The surface that the binder covered had distinct regions: a cluster of loops rich in aspartate, glutamate and glycine, some short strands, and a helical stretch where valine and leucine lay among charged side chains. It belonged to an SMI1/KNR4 family protein from an unclassified Microbulbifer, and the sequence used may be one domain of that protein. The binder was a helical minibinder of 94 residues that met this surface mainly with its third and fourth helices.

Target sequence: MEDRIILKKSIEKYLEVLKQSGASAADTLDQGDPNSIREGIPFSEVDLTDELVNYFSMVNGYSYEKCDDLGVDDPDFAWGMYALSWDQARDQYSEISGIGGDENPDYWPKGFFPILYDGSGDFVLVNCLSDSITYGSVYDLSEGVGCNRISDSISAFLDASSVELEEGFRIFEDEETSVVPDVRAQLEKGREIFGETPYFLRMGKMDTQIIDWK

Starting binder: MTEFEKLAEELRKEFKEILEEQPEEVRKQVTPQMLELKIERLEKRKELTDEQLVKILRKVFMMLQYLVEKALFFYEEREERRFDREGGGRRRRR

The predicted pose of the binder on its target:
């Protein structure tokens, strides 16, 4: 089965759920050109997955023009974070990847490429190291902790995020900003729905990094 | 003093109060330094207006409150399991 078809279905579902939740993010998105994305990588350690190229071709961040027309700024896409454009993601990678230096190289490993940002140092990343056992997996970067795996693919991440909106675990207070209105209900019901998966455990644990990509 | 700076000062005080009421295990997981790092990173975003910075800081603070609630949830769950092993093991076994 083709990964592009799976991702496209996950994106279409998630965008529909966003709209039904009252979010404007789905109406602000740009699209990218997959050939320009593949040709535009200036980082030798980054081996873009086909899924990630297809993701940016379908979700290339928000358009400033569309956001101005709607009167919104950096609308939440998923996990209270906005979607980075391809250009923004390259800029963030260039500025911050490897920030732990030689003393903490696993904080933001070189080769982990960003897709979502909260505007203040937390990211969702994709492991683009082709020799890694978790190549193509999705990670979150939490300030003070480092990277932890949350999903095996972008499509899985978006499917789980769709469930969070459908179940009301996360809701939009207005068209830009999402909140978790009842953390206890989210965690109790989330364990039932997600099981002890990395997605659920990341929802519940913040105090340690689990290094699993080596 | 900008509106961002006023809000940051208010949230530092509020966060300190929230954390002081938490169990030690929760305070080890969610720390005042997390808020300080977020404020520092936002201050470096010179391209943003004061209004945009205030908006983002409010969202970031809601995330930190969420993390405190999550940490507390799992702390309480661990404490419940510990009490069940120590004093209520028969109920767990049945």
């Amino acid at each position: 089965m083709e990964d592009r078809i799976i991702l496209k279905k996950s994106i279409e579902k998630y965008l529909e759920v966003l709209k039904q939740s009252g979010a404007s993010a789905a109406d602000t998105l740009d699209q990218g050109d997959p050939n320009s994305i593949r040709e535009g990588i200036p980082f030798s350690e980054v081996d873009l997955t086909d899924e990630l190229v297809n993701y940016f071709s379908m979700v290339n961040g928000y358009s400033y023009e569309k956001c101005d027309d709607l009167g919104v700024d950096d609308p939440d896409f998923a996990w209270g974070m906005y979607a980075l454009s391809w250009d923004q993601a390259r800029d963030q990678y260039s500025e911050i990847s490897g920030i732990g230096g030689d003393e903490n190289p696993d904080y933001w490993p070189k080769g982990f490429f960003p897709i979502l940002y909260d505007g203040s140092g937390d990211f969702v990343l994709v492991n683009c190291l082709s020799d890694s056992i978790t190549y193509g997996s999705v990670y979150d970067l939490s300030e003070g902790v480092g990277c932890n795996r949350i999903s095996d693919s972008i499509s899985a991440f978006l499917d789980a995020s769709s469930v969070e909106l459908e179940e009301g675990f996360r809701i939009f207070e207005d068209e830009e900003t999402s909140v978790v209105p009842d953390v206890r209900a989210q965690l109790e019901k989330g364990r039932e729905i997600f099981g002890e998966t990395p997605y659920f455990l990341r929802m519940g644990k913040m105090d340690t990094q689990i290094i699993d990509w080596k | 003093m900008t509106e961002f700076e006023k809000l940051a000062e208010e949230l530092r005080k509020e966060f300190k109060e929230i954390l002081e009421e938490q169990p030690e295990e929760v305070r080890k997981q969610v720390t005042p330094q997390m808020l300080e790092l977020k404020i520092e990173r936002l201050e470096k975003r010179k391209e943003l207006t004061d209004e945009q910075l205030v908006k983002i800081l409010r969202k970031v603070f809601m995330m930190l409150q969420y993390l405190v609630e999550k940490a507390l949830f799992f702390y309480e769950e661990r404490e419940e399991r510990r009490f069940d092993r120590e004093g209520g093991g028969r109920r767990r076994r049945r």

All structures and effects on binding described here came from computed models of the complex, not from measurement. Every mutation was in the binder, and each mutant was built from the running best, initially the starting design, and compared with it.

Q29V, in the binder's second helix, was predicted to be neutral. Glutamine had rested against the target's D207, and valine did the same, which suggested that the amide added little. Elsewhere, binder K38 gained a contact with target E143. The starting design remained the running best.

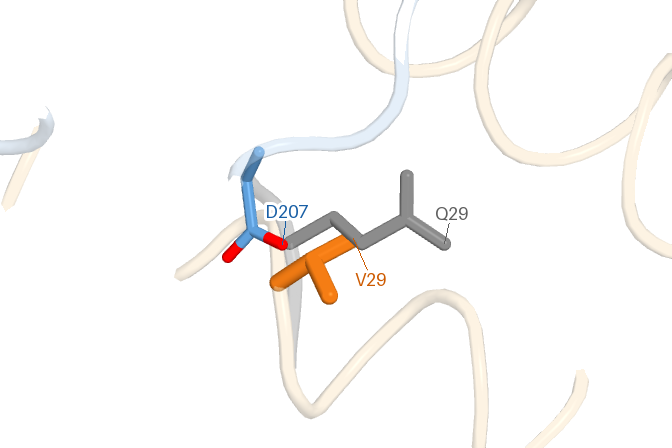
Q29V beside target D207, with the old side chain in gray, the new one in orange and the target in blue. Throughout, dashed lines are the polar contacts of just the one model drawn; the text goes by what most predictions agree on, which may be fewer bonds.

The mutant combining K38Y and R41N in the third helix with F74R in the fourth came out far behind in the prediction and was discarded. Binder K38 had formed salt bridges with the target's D118 and D122, R41 had paired with target E143, and F74 had lain against target F200 and G204. The mutant could not be placed on the target with confidence, so its contacts were unknown. Losing positive charge opposite the acidic loops was a plausible cause, but so was replacing a packed ring with arginine.

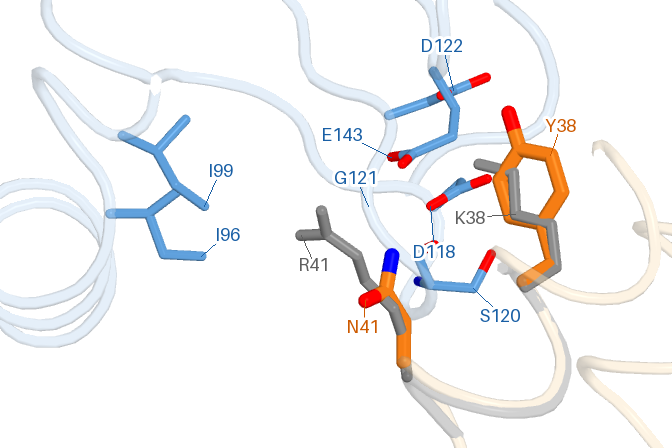
K38Y and R41N near target D118, S120, D122 and E143, with the mutant laid onto the earlier design's pose.

With L67F, in the fourth helix, predicted affinity increased. Leucine had packed against the target's M206, whereas phenylalanine only grazed target V145. A larger nonpolar side chain might have filled space better, but the contacts did not explain the gain. This mutant became the running best.

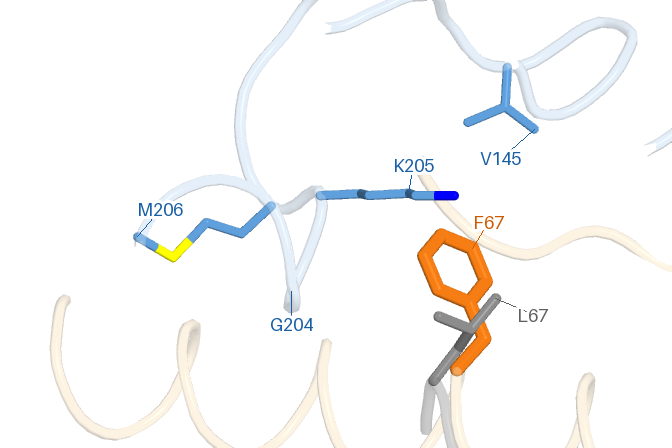
L67F with target V145, G204, K205 and M206.

F73Q, further along the same helix, was predicted to be strongly deleterious. The phenylalanine had spread across R184, L187 and E188 on a target helix. Glutamine kept contact only with R184, to which it made a hydrogen bond. That bond apparently could not replace a broad ring lying over the leucine and the nonpolar stems of its charged neighbours. F73 was retained.

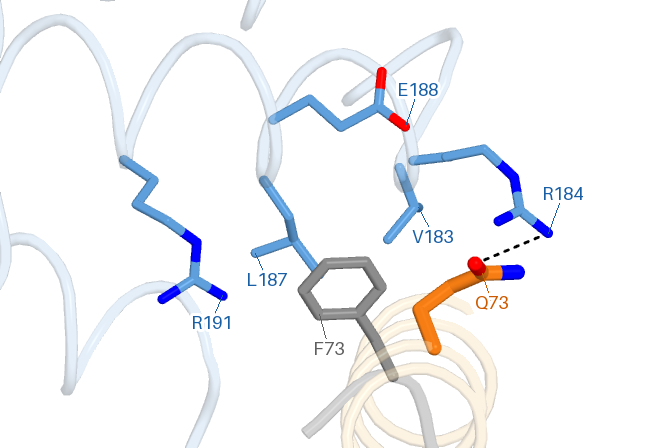
F73Q facing target V183, R184, L187, E188 and R191.

A mutant carrying Q29L, F74E and R78K was predicted to bind worse and was set aside. At position 29, leucine preserved glutamine's contact with the target's M206. In the fourth helix, glutamate 74 left the ring's site on target F200 and G204 for K205 and M206, hydrogen bonding to the latter's backbone. Lysine 78 failed to keep the hold that arginine had on M206. Lost packing at 74, at 78 or at both could have accounted for the result.

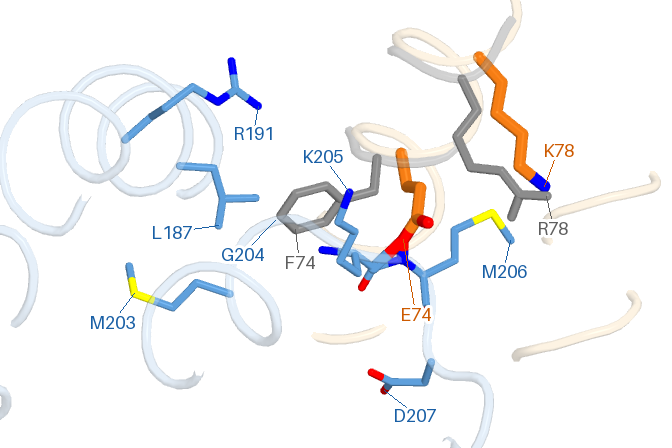
F74E and R78K near target M203, G204, K205, M206 and D207.

Predicted affinity decreased when L42F, F73V and F74T were introduced together. In the third helix, phenylalanine 42 kept leucine's contact with the target's S120 and added G119, while binder R41 gained a hydrogen bond to the S120 backbone. Valine 73 still reached target R184 and L187 but no longer E188, and threonine 74 exchanged packing on target F200 and G204 for a hydrogen bond to the G204 backbone. The shrinking of both aromatic side chains was a likely cost, though the mutations could not be separated. None was kept.

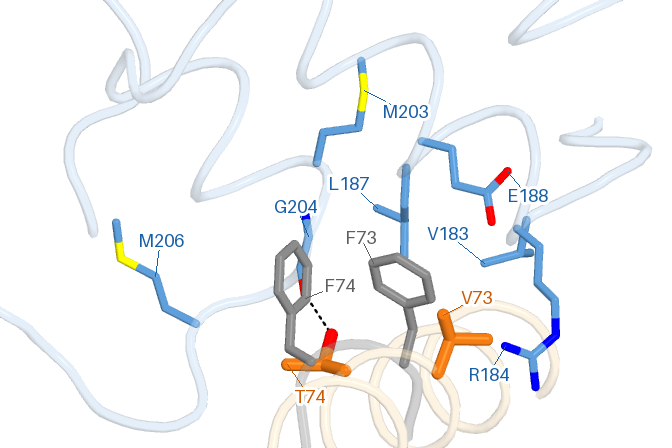
F73V and F74T with target R184, L187, E188 and G204.

K38T was predicted to bind much worse, leaving the running best unchanged. From the third helix, lysine had reached the target's D118 and D122 and had also hydrogen bonded to S120. Threonine, short and uncharged, merely brushed target S120 and E143, and binder K55 lost its salt bridge with target D73 as well. The acidic loop seemed to need a long, positively charged partner that a hydroxyl group could not imitate.

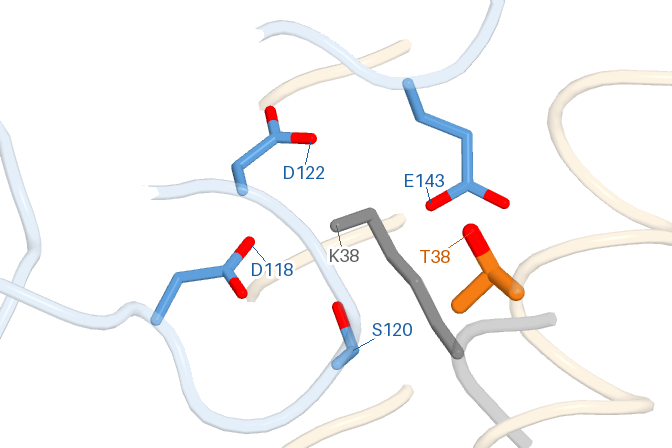
K38T opposite target D118, S120, D122 and E143.

M62I, in the fourth helix, came out ahead in the prediction. Both methionine and isoleucine packed against V179 on a target strand, so no new partner accounted for the difference. The stiffer, branched side chain may have fitted the valine more snugly. The mutant, carrying M62I on top of L67F, took over as the running best.

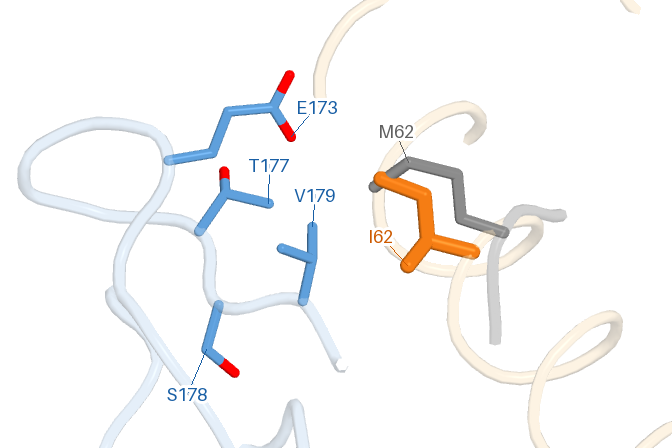
M62I beside target E173, T177, S178 and V179.

E77D, late in the fourth helix, left predicted affinity essentially unchanged and was not adopted. The shorter acid preserved the salt bridge with the target's R191 but sat near the like charge of target E196. Binder F73 gained contact with R191, while binder L37 and F67 lost theirs with target E143 and M206, respectively. Either acid appeared able to serve the arginine.

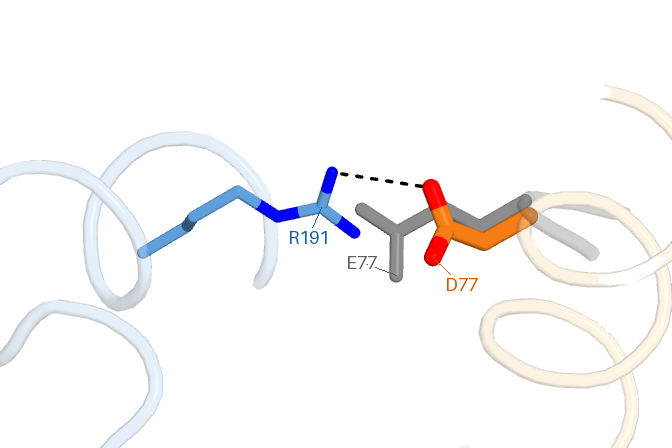
E77D and target R191.

For K38I, predicted affinity decreased sharply, and lysine stayed. Isoleucine could form no salt bridges with the target's D118 and D122 and scarcely reached S120. Its neighbours in the third helix also let go, L37 from target E143 and R41 from target S120. Since a nonpolar replacement fared as poorly as a polar one, the lysine's charge and reach were probably what mattered.

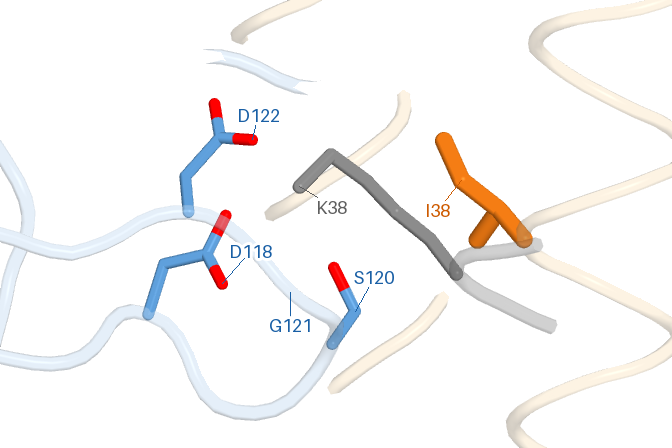
K38I facing target D118, S120, G121 and D122.

The fourth-helix combination of Y66M, F67Y and E69V was predicted to be deleterious and was dropped. Methionine 66 still packed on the target's V180 and V183, but without tyrosine's ring or its hydrogen bond to target Q186. Tyrosine 67 gave up phenylalanine's contact with target M206 and made only marginal contact with D122. Valine 69 lay against target V183, as glutamate had. Poorer packing at 66 or 67 was a reasonable suspect, although no single mutation could be blamed.

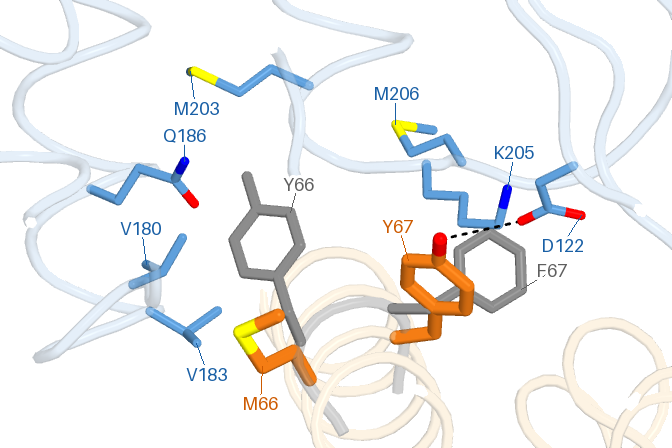
Y66M and F67Y with target D122, V180, V183, Q186 and M206.

Another fourth-helix mutant, with I56H, Y66M and F73Y, came out behind in the prediction. Histidine 56 largely lost isoleucine's packing on the target's D74, and nearby, binder Q52 and K55 both lost their grip on target D73. Methionine 66 again kept target V180 and V183 but not Q186, while tyrosine 73 covered the same target residues as phenylalanine. Binder K38 gained hydrogen bonds to target S120, and F67 a contact with target K205. The losses around 56 or 66 may have outweighed these gains, and the running best stood.

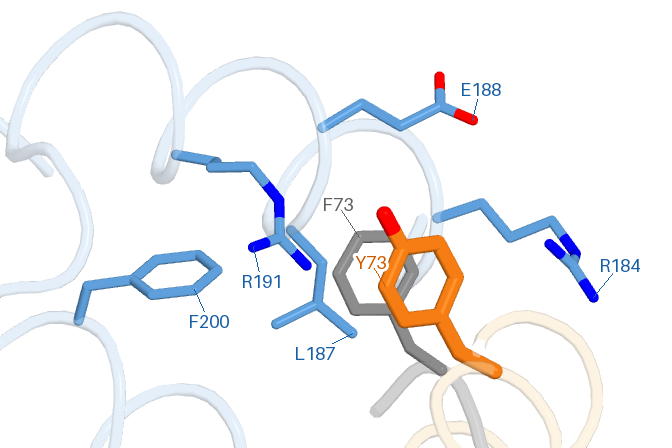
F73Y against target R184, L187, E188, R191 and F200.

K70V, midway along the binder's fourth-helix contacts, was predicted to bind about equally well. Lysine had packed on the target's L187 and M203, and valine kept only L187. The position thus seemed to depend little on charge, with a small nonpolar side chain sufficing. The mutation was not carried forward.

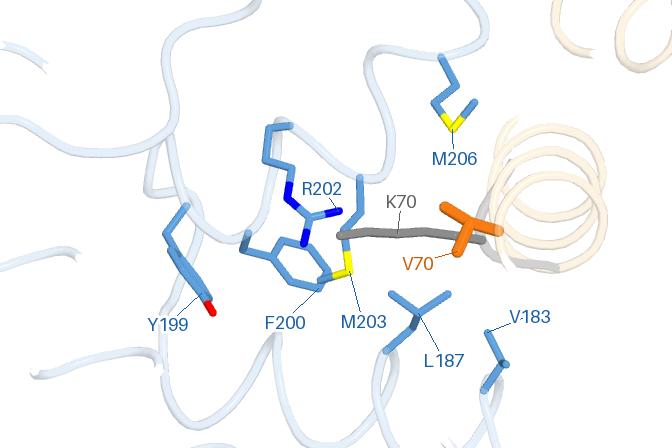
K70V near target L187, Y199, F200 and M203.

M63L, also in the fourth helix, came out level in the prediction. Leucine packed against the target's W79 just as methionine had, suggesting that the indole ring accepted either medium-sized nonpolar partner. M63 stayed in place.

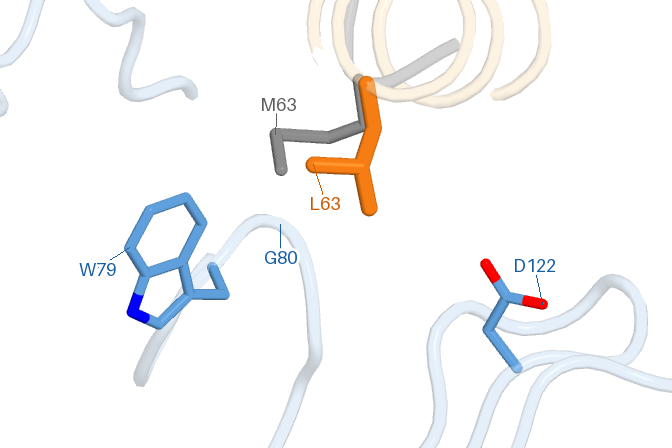
M63L with target W79, G80 and D122.

Q29L on its own was predicted to be neutral and was not kept. Glutamine had touched the target's M206 and D207, and leucine retained D207 alone. Together with the valine result, this marked the second-helix position as tolerant, and made Q29L an unlikely cause of the earlier decline with F74E and R78K.

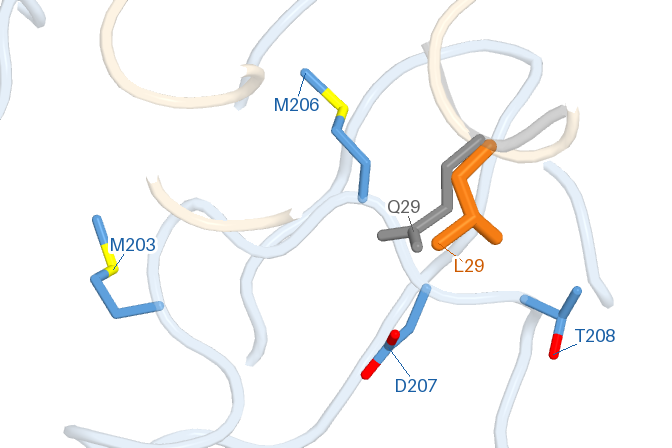
Q29L near target M203, M206, D207 and T208.

The mutant bearing M34L, Y66F and E69D was predicted to bind better and became the running best. In the third helix, methionine 34 had made no lasting contact, whereas leucine packed on the target's G144 and V145. In the fourth, phenylalanine 66 kept the ring on target V180 and V183 while giving up the hydrogen bond to Q186, and aspartate 69 stayed against V183. Binder R45 also came to pack on target G119. The new leucine contact offered a plausible explanation, but the gain belonged to the set as a whole. The tyrosine hydroxyl was evidently dispensable in this setting.

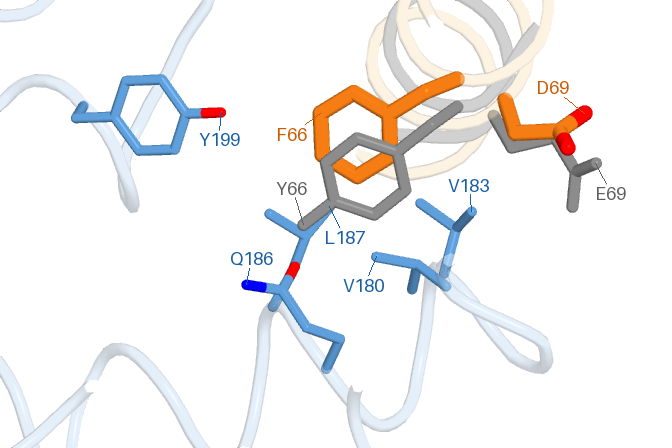
Y66F and E69D beside target V180, V183, Q186 and L187.

That mutant was the best design overall. It differed from the start by M34L, M62I, Y66F, L67F and E69D, was predicted to bind far better, and had a confidently modelled interface.

Final binder: MTEFEKLAEELRKEFKEILEEQPEEVRKQVTPQLLELKIERLEKRKELTDEQLVKILRKVFIMLQFFVDKALFFYEEREERRFDREGGGRRRRR

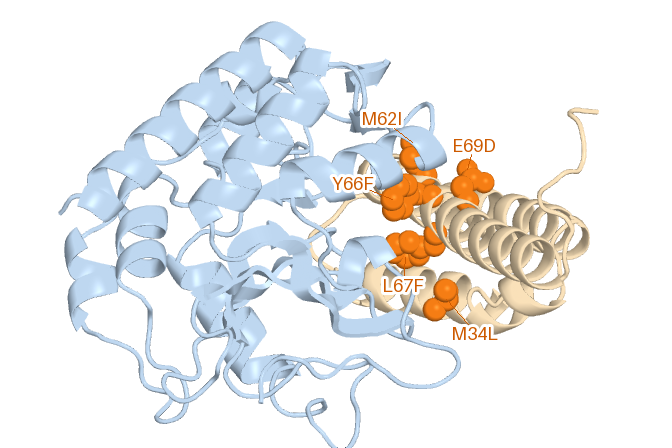
The final complex, with the target in pale blue, the binder in pale orange and the side chains that differ from the start as orange spheres.

The predictions favored a binder that brought positive charge to the target's acidic loops and nonpolar bulk to its helical region and adjoining strand. The clearest needs were lysine at binder position 38, facing target D118 and D122, and a broad ring at 73, covering target R184, L187 and E188. Isoleucine was preferred to methionine at 62, against target V179, and phenylalanine to leucine at 67, where it finally lay on target S142 and M203. Support for leucine at 34 and rings at 66 and 74 came only from combined mutations.

Around these, the final model paired binder R41 with target E143, and binder R45, K55 and K59 with the acidic group of target D73, D74 and E176. Binder E76 and E77 met target R184 and R191, though most of these pairings were never tested alone. Positions 29, 63, 70 and 77 tolerated the substitutions tried singly. The changes to avoid, by these predictions, were removing the charge at 38 and trading the ring at 73, and probably at 74, for a smaller or polar side chain, even one that offered a new hydrogen bond.